Interviewer: The target is glutaredoxin-dependent peroxiredoxin: MAPIGVEEIIPDGTLSYFDKDGKLQNVSIYALAEKKKVVLFGVPGAFTPTCSLKHVPGYIEKAPELKAKGVDKILCLTVNDPFVVREWAKTYPEDSAVMFLADGSATYTKSLGLELDLTERGMGIRSKRFALLLDDLVVKAANIEEGGDFKVSSADDILAVLP

The starting nanobody, numbered sequentially along its chain, is: QVQLQESGGGLVQAGGSLRLSCAASGRSFSDFLFGWFRQAPGKEREFVAAVLWSRGHAYYADSVKGRFTISRDNAKNTVFLQMNSLKPEDTAVYYCAGNVGRYSLSKAEGYDYWGKGTQVTVSS

In silico complex, binder last:
Amino acid sequence: MAPIGVEEIIPDGTLSYFDKDGKLQNVSIYALAEKKKVVLFGVPGAFTPTCSLKHVPGYIEKAPELKAKGVDKILCLTVNDPFVVREWAKTYPEDSAVMFLADGSATYTKSLGLELDLTERGMGIRSKRFALLLDDLVVKAANIEEGGDFKVSSADDILAVLP
Amino acid sequence: QVQLQESGGGLVQAGGSLRLSCAASGRSFSDFLFGWFRQAPGKEREFVAAVLWSRGHAYYADSVKGRFTISRDNAKNTVFLQMNSLKPEDTAVYYCAGNVGRYSLSKAEGYDYWGKGTQVTVSS
């Protein structure tokens, strides 16, 4: 499936997370993002160096600027189960602006055409590194990395395309 | 198998209104994005409006925003385009279109299903 592009409406999908009461929740992407300006960024894996030390911290740091430009939510997608994602999210401040979402079977990631096969590295099917800017589900920017790079999908790259 | 049939076109004075209908048949449409496109003589097909069936969300080209309203009726499998404050520049053949799975909003080549079109002519 081709990677999601600008002027597409994202497909719906179900992602999971643990809420503040410790209960596993399933949430629709449409429920999270409809009628809102949303950044949806994806990383190849929880706890991996670039994801944990650069990509996520960049969005946490720049969240006030993103919100000042009208971004309502900042969502992080990764192909890991929700138990892994919960422990990973705990490594960041509890009230951070980033909502961490698990796509453990890669079903939603594949529906975006953003799957990355890392089987030869012992990681299985993961997501590419990417950042999407959504306006009421319409893709306004699609910053998708090649391989394992981190060159186009940062918070600053999304800020550069916001008016 | 999927069929889209437009109706409601015609001749109208500038400033007037028309309501286009697109009757859809042949399957369930719960996962469809429906769009209206238009093509004036000598021009490319251009995006006008779209509605996401599952949520009822509407999207508009800048040129029609505030004047046109797209909607749908679940019970009748019908999409509507209410066109108000019509201008001579709105003169075109209007096409109903649909796509499923991956939703190209504004690019005609991303739509899999097309109606035959209905003529709208706006006189000055």
């Amino acid at each position: 499936m081709a990677p999601i592009g600008v002027e597409e409406i994202i497909p719906d999908g179900t992602l999971s997370y643990f809420d503040k009461d410790g209960k596993l929740q399933n949430v629709s992407i449409y429920a999270l993002a409809e009628k809102k300006k949303v950044v949806l960024f994806g990383v190849p894996g929880a706890f991996t160096p670039t994801c944990s030390l650069k990509h996520v911290p960049g969005y946490i740091e720049k969240a006030p600027e993103l919100k000042a430009k009208g971004v309502d939510k900042i969502l992080c997608l990764t192909v890991n189960d929700p138990f892994v994602v919960r422990e990973w999210a705990k490594t960041y401040p509890e009230d951070s602006a980033v909502m961490f979402l698990a796509d453990g079977s890669a079903t939603y990631t594949k529906s975006l055409g953003l799957e990355l096969d890392l089987t030869e590295r012992g990681m299985g099917i993961r997501s590419k590194r990417f950042a999407l800017l959504l306006d009421d589900l319409v893709v306004k920017a699609a910053n998708i990395e090649e391989g394992g790079d981190f060159k186009v999908s940062s918070a600053d790259d999304i800020l550069a395309v916001l008016p | 198998q999927v069929q889209l049939q437009e109706s409601g076109g015609g001749l109208v004075q500038a400033g007037g209104s028309l309501r286009l209908s697109c009757a859809a048949s042949g399957r369930s449409f719960s996962d469809f994005l429906f769009g209206w496109f238009r093509q004036a003589p000598g021009k490319e097909r251009e995006f006008v409006a779209a509605v996401l069936w599952s949520r009822g969300h509407a999207y508009y080209a800048d040129s029609v925003k505030g004047r046109f309203t797209i909607s749908r009726d679940n019970a009748k499998n019908t999409v509507f385009l209410q066109m108000n404050s019509l201008k001579p520049e709105d003169t075109a053949v209007y096409y109903c279109a649909g796509n499923v799975g991956r939703y190209s909003l504004s690019k005609a080549e991303g739509y899999d299903y097309w109606g035959k079109g209905t003529q709208v002519t706006v006189s000055s």

Designer: All structures and outcomes here come from computer prediction, and real binding may differ.

Interviewer: The first candidate has S to T at position 104, in the binder's CDR3. The serine only grazes target E7 and E8. What happens?

Designer: Predicted affinity falls. Threonine grazes the same residues, so the contacts don't explain the drop. The starting design remains the parent.

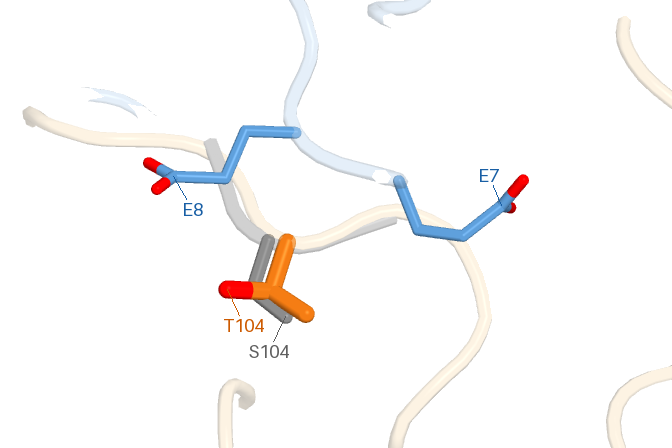
S to T at position 104 near E7 and E8, with the old side chain gray, the new one orange and target residues blue. Each close-up shows one of several predicted models, with close polar atoms joined by dashes; the text follows the consensus of the predictions, so the two can differ.

Interviewer: What about Y to W at position 103? The tyrosine rests against target I9, and their backbones hydrogen-bond.

Designer: This is predicted to stabilize the complex and becomes the parent. Tryptophan keeps both interactions, and its larger ring probably covers the hydrophobic I9 better. Binder R102 also gains contact with target E8, while binder H57 eases away from target E34.

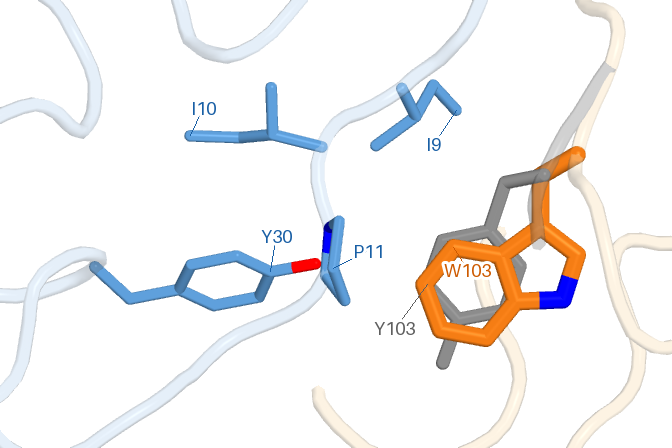
Y to W at position 103, with target I9, I10, P11 and Y30.

Interviewer: Take L to I at position 33, Y to A at 59 and S to Q at 104. Binder L33 in CDR1 touches target I9. Y59 in CDR2 lies against target I9, D136 and V138 and hydrogen-bonds to D136's backbone. S104 is peripheral.

Designer: Predicted affinity falls sharply, and no reliable bound arrangement emerges. Losing tyrosine's ring and hydroxyl is a plausible cause, but the edits can't be separated.

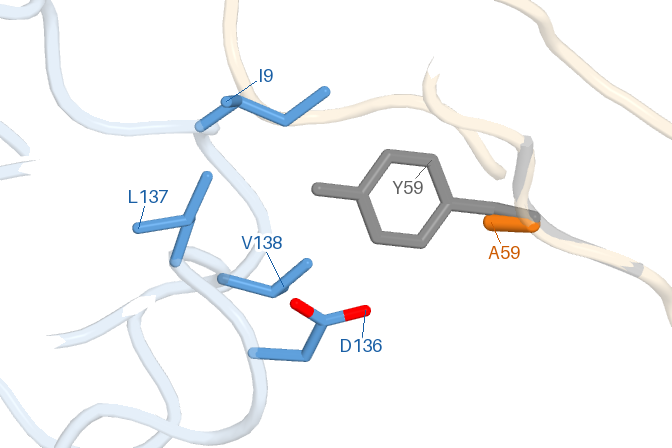
Y to A at position 59, overlaid on the parent's pose, with target I9, D136, L137 and V138.

Interviewer: And W to I at position 103, where tryptophan holds target I9 through packing and backbone bonding?

Designer: That is expected to hurt badly. Isoleucine merely brushes target E7, E8 and I9, and the backbone pairing disappears, though binder H57 regains target E34. Hydrophobicity alone seems insufficient, and a broad ring may help seat the loop.

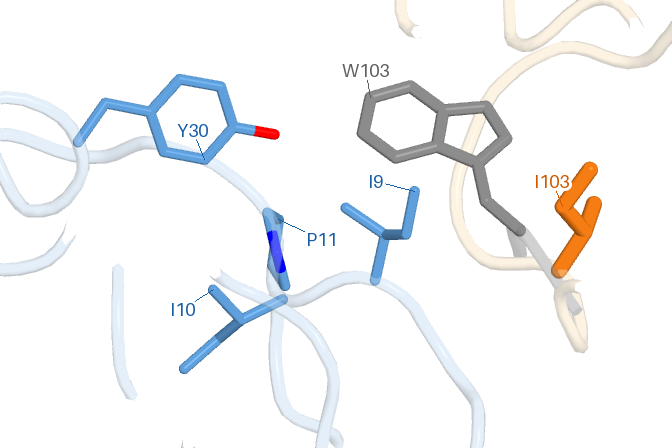
W to I at position 103, with target I9, I10, P11 and Y30.

Interviewer: Consider R to G at position 102, S to A at 104 and L to R at 105. Binder R102 touches target M1 and I4, hydrogen-bonds to the A2 and P3 backbone and salt-bridges E8. S104 makes little contact. L105 touches target V138 and pairs backbones with E7.

Designer: The candidate is far inferior by the score, with no trustworthy placement on the target. Stripping away arginine's network and putting a charge beside V138 could both be costly.

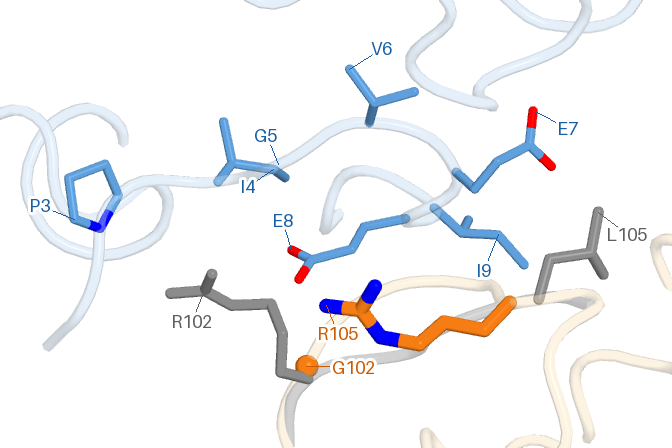
R to G at position 102 and L to R at 105, overlaid on the parent's pose, with target P3 through I9.

Interviewer: How does L to I at position 52 fare? This CDR2 leucine leans on Y30, in a target helix.

Designer: Predicted affinity rises, making this the new parent. Isoleucine contacts target I9 instead, and binder L105 also settles against I9, while R102 loses some packing with target E8. The different branching may tighten the hydrophobic cluster around I9.

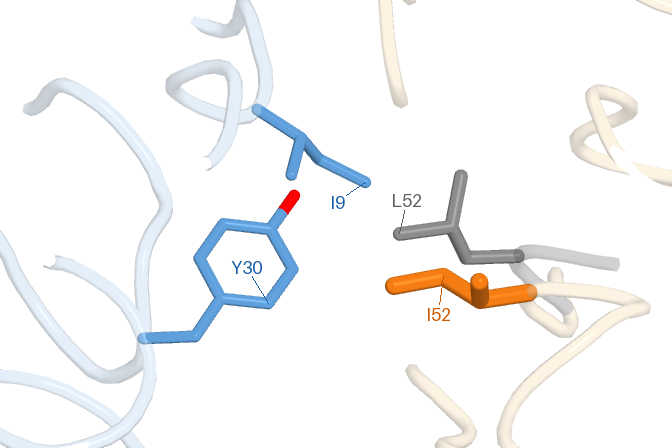
L to I at position 52, with target I9 and Y30.

Interviewer: Next comes S to D at position 30, S to T at 104 and K to R at 107. Binder S30 in CDR1 has no lasting contact, S104 skims target E7 and E8, and K107 in CDR3 skims V6 and E7.

Designer: The score is essentially level, so the parent stays. Binder T104 rests on target E7, R107 hydrogen-bonds to target V6's backbone, and D30 makes no steady contact. The added contacts bring no net predicted gain.

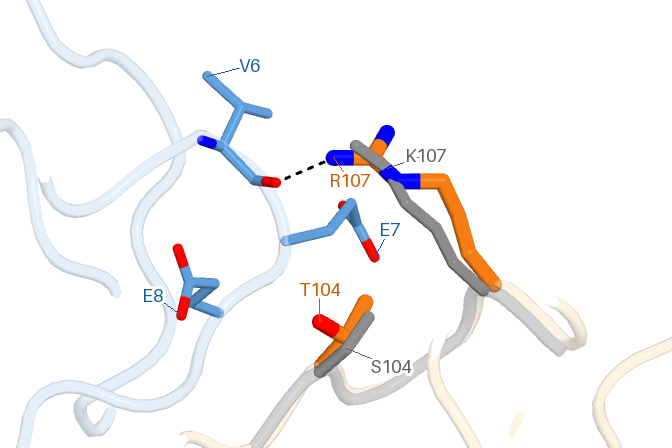
K to R at position 107 and S to T at 104, with target V6, E7 and E8.

Interviewer: What of Y to D at position 59? Tyrosine spans target I9, D136 and V138 and bonds to D136's backbone.

Designer: It is predicted to destabilize the complex severely. Those contacts vanish, and aspartate sits near the likewise negative D136, so repulsion probably compounds the lost packing. Binder H57 also trades target K35 for L137.

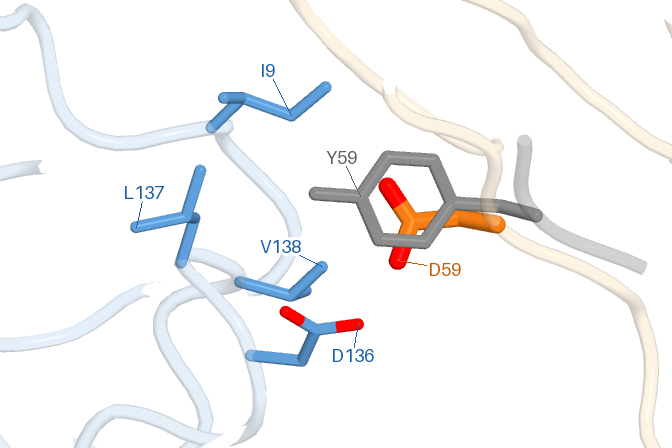
Y to D at position 59, with target I9, D136, L137 and V138.

Interviewer: Suppose we combine H to P at position 57, R to W at 102 and W to K at 103. Binder H57 in CDR2 touches target E34 and K35 and hydrogen-bonds to D136. R102 grips the target's N-terminus and E8, and W103 holds I9.

Designer: A steep fall in affinity is predicted, and the binder's position becomes uncertain. Proline can't donate histidine's hydrogen bond, tryptophan lacks arginine's charge, and lysine has no ring. Any of these could contribute.

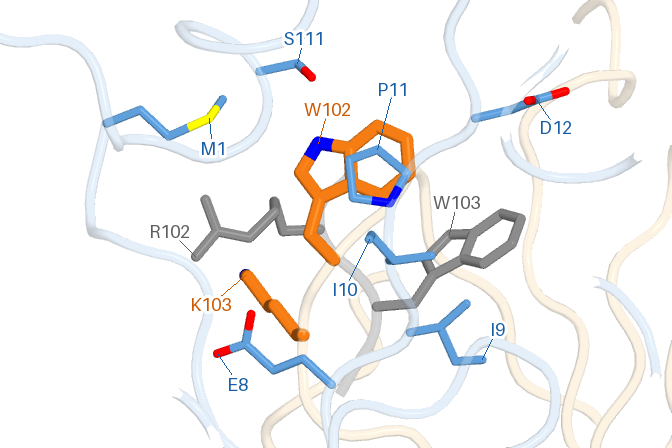
R to W at position 102 and W to K at 103, with target residues including M1, E8 and I9.

Interviewer: How about W to Y at position 103, L to N at 105 and S to N at 106? Binder W103 holds target I9, L105 touches I9 and V138 and pairs backbones with E7, and S106 hydrogen-bonds to E7.

Designer: These are expected to hurt greatly, leaving no dependable model of the complex. The starting design accommodates Y103, so I suspect the asparagines, especially a polar amide replacing leucine between hydrophobic residues.

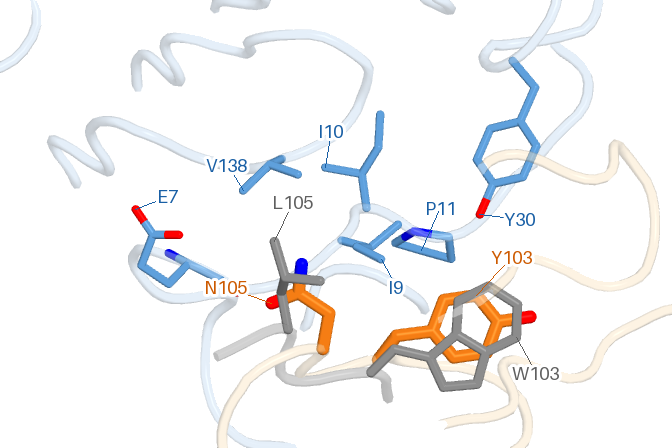
W to Y at position 103 and L to N at 105, with target residues including E7, I9 and V138.

Interviewer: And K to F at position 107, where lysine only just reaches target V6 and E7?

Designer: Predicted affinity hardly moves, and the parent is unchanged. Phenylalanine lies against E7, but a nonpolar ring probably gains little from an acidic neighbor.

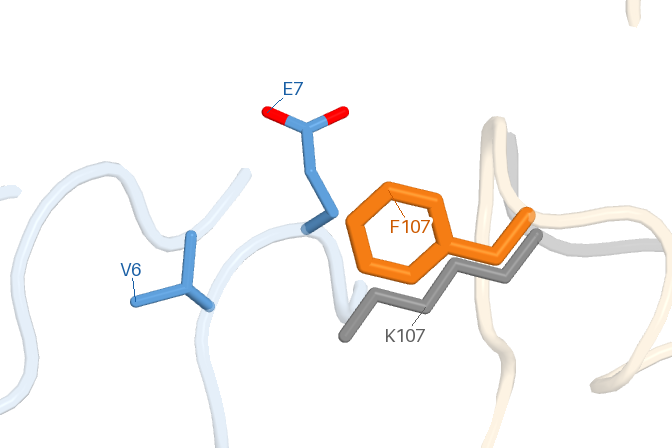
K to F at position 107, with target V6 and E7.

Interviewer: Take R to T at position 55, H to T at 57 and W to R at 103. Binder R55 in CDR2 rests on target Y30 and salt-bridges E34, H57 bonds to D136, and W103 holds I9.

Designer: By the score, this is much inferior. T55 keeps Y30 but loses the salt bridge, T57 only grazes E34 and D136, and R103 loses the backbone pairing with I9. Binder S106 also releases target E7. The damage may be shared among these losses.

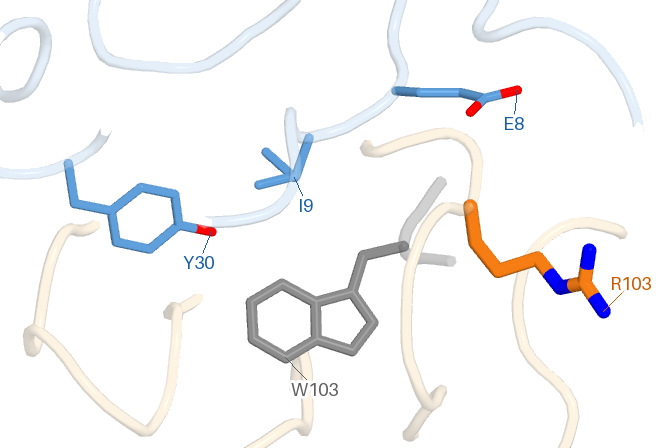
W to R at position 103, with target E8, I9 and Y30.

Interviewer: What about R to Q at position 55, S to T at 104 and L to I at 105? Binder R55 engages target Y30 and E34, S104 brushes E7 and E8, and L105 contacts E7, I9 and V138.

Designer: Predicted affinity falls a long way. T104 and I105 preserve the old contacts, and Q55 still meets Y30. The missing salt bridge to E34 is the visible suspect, although the other edits may contribute.

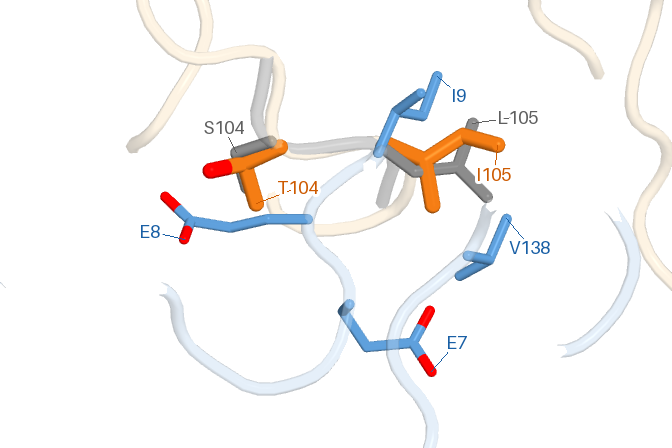
L to I at position 105 and S to T at 104, with target E7, E8, I9 and V138.

Interviewer: And K to A at position 107, replacing the lysine that skims target V6 and E7?

Designer: It is expected to be about neutral, so the parent stands. Alanine makes no persistent contact, suggesting that lysine contributes little.

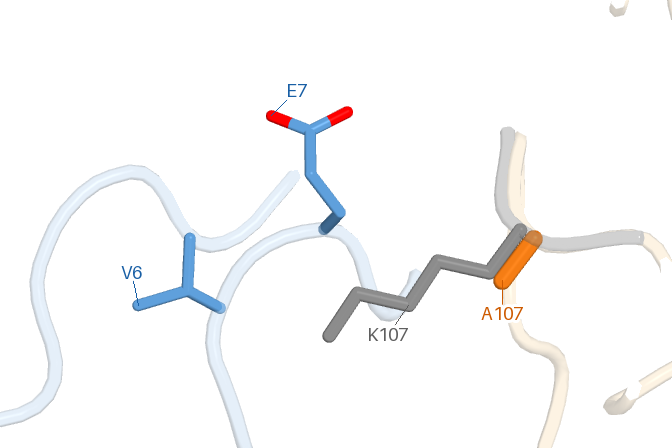
K to A at position 107, with target V6 and E7.

Interviewer: Consider R to G at position 55, L to I at 105 and S to T at 106. Binder R55 meets target Y30 and E34, L105 touches I9 and V138, and both L105 and S106 bond to E7.

Designer: Strong destabilization is predicted, with no credible docking arrangement. Glycine removes the side chain serving Y30 and E34, and branching near the backbone might disturb CDR3. Their shares are unknown.

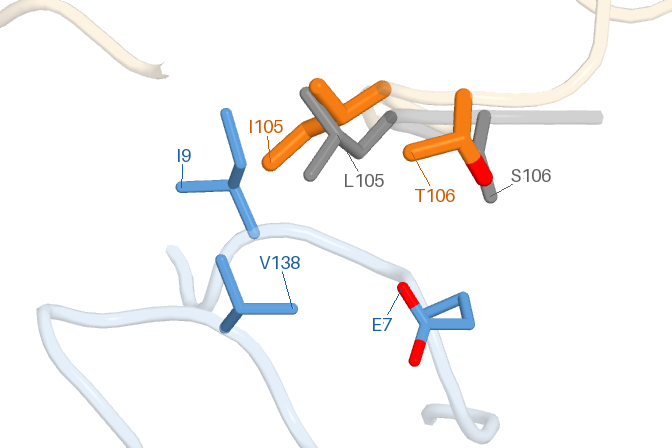
L to I at position 105 and S to T at 106, with target E7, I9 and V138.

Interviewer: What does R to F at position 102 do? Arginine touches target I4, bonds to the A2 and P3 backbone and salt-bridges E8.

Designer: Predicted affinity falls steeply. Phenylalanine is left touching only target M1. The site apparently needs arginine's charge and hydrogen-bond donors, which a hydrocarbon ring can't supply.

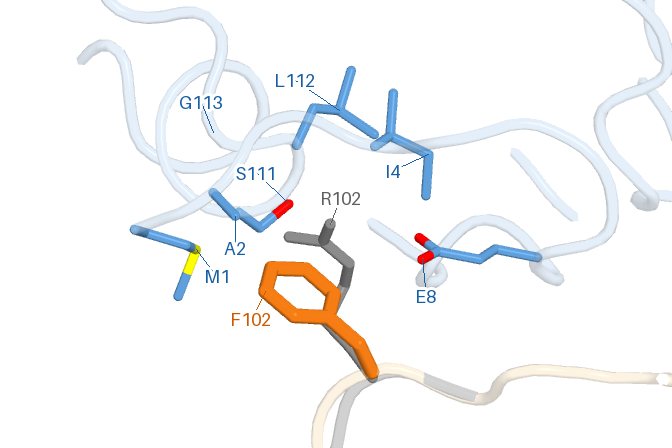
R to F at position 102, with target residues including M1, A2, I4 and E8.

Interviewer: How about N to Q at position 99, S to T at 104 and K to R at 107? Binder N99 in CDR3 has no lasting target contact, S104 grazes target E7 and E8, and K107 grazes V6 and E7.

Designer: The candidate is superior by the score and becomes the parent. R107 lies against E7, and binder S106 adds a backbone hydrogen bond to it. T104 still only grazes, and Q99 has no steady contact. Since T104 and R107 bring no gain alongside D30, Q99 may help shape the loop, but no candidate isolates it.

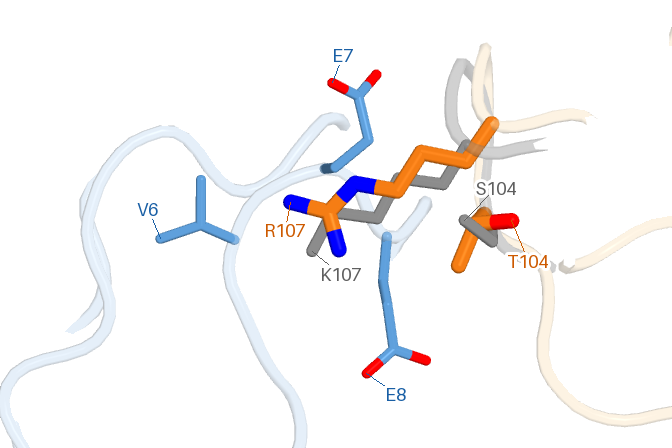
K to R at position 107 and S to T at 104, with target V6, E7 and E8.

Interviewer: Which design is best overall?

Designer: That one, with far higher predicted affinity than the start and a confidently modelled interface. It carries I52, Q99, W103, T104 and R107: QVQLQESGGGLVQAGGSLRLSCAASGRSFSDFLFGWFRQAPGKEREFVAAVIWSRGHAYYADSVKGRFTISRDNAKNTVFLQMNSLKPEDTAVYYCAGQVGRWTLSRAEGYDYWGKGTQVTVSS

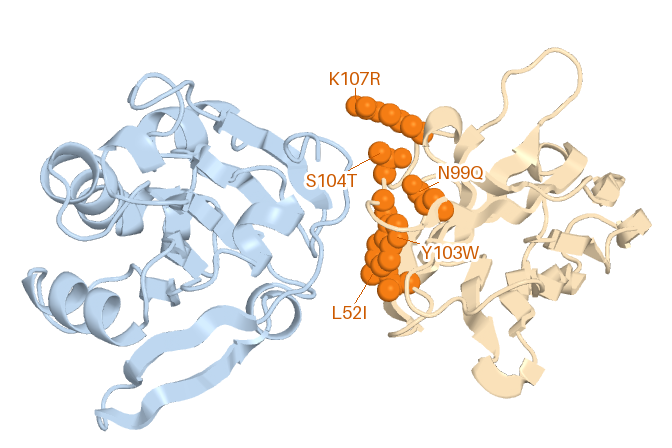
The final complex, with the target pale blue, the binder pale orange and side chains differing from the start as orange spheres.

Interviewer: What does this target want from a binder?

Designer: The predictions favor hydrophobic cover for target I9 and V138, supplied by binder L33, Y59, W103 and L105. Position 103 prefers a large aromatic ring, and the backbones of 103 and 105 pair with target I9 and E7. Isoleucine is favored at 52, though its direct contact doesn't persist in the final model.

Around that core, they favor partners for the target's acidic residues: binder R102 for E8 and the N-terminal backbone, R55 for E34, H57 for D136 and S106 for E7. The case for the last three rests on contacts and combined edits. Position 107 tolerates varied side chains. The predictions argue against an acid at 59, losing the ring at 103 and trading the arginine at 102 for a nonpolar residue.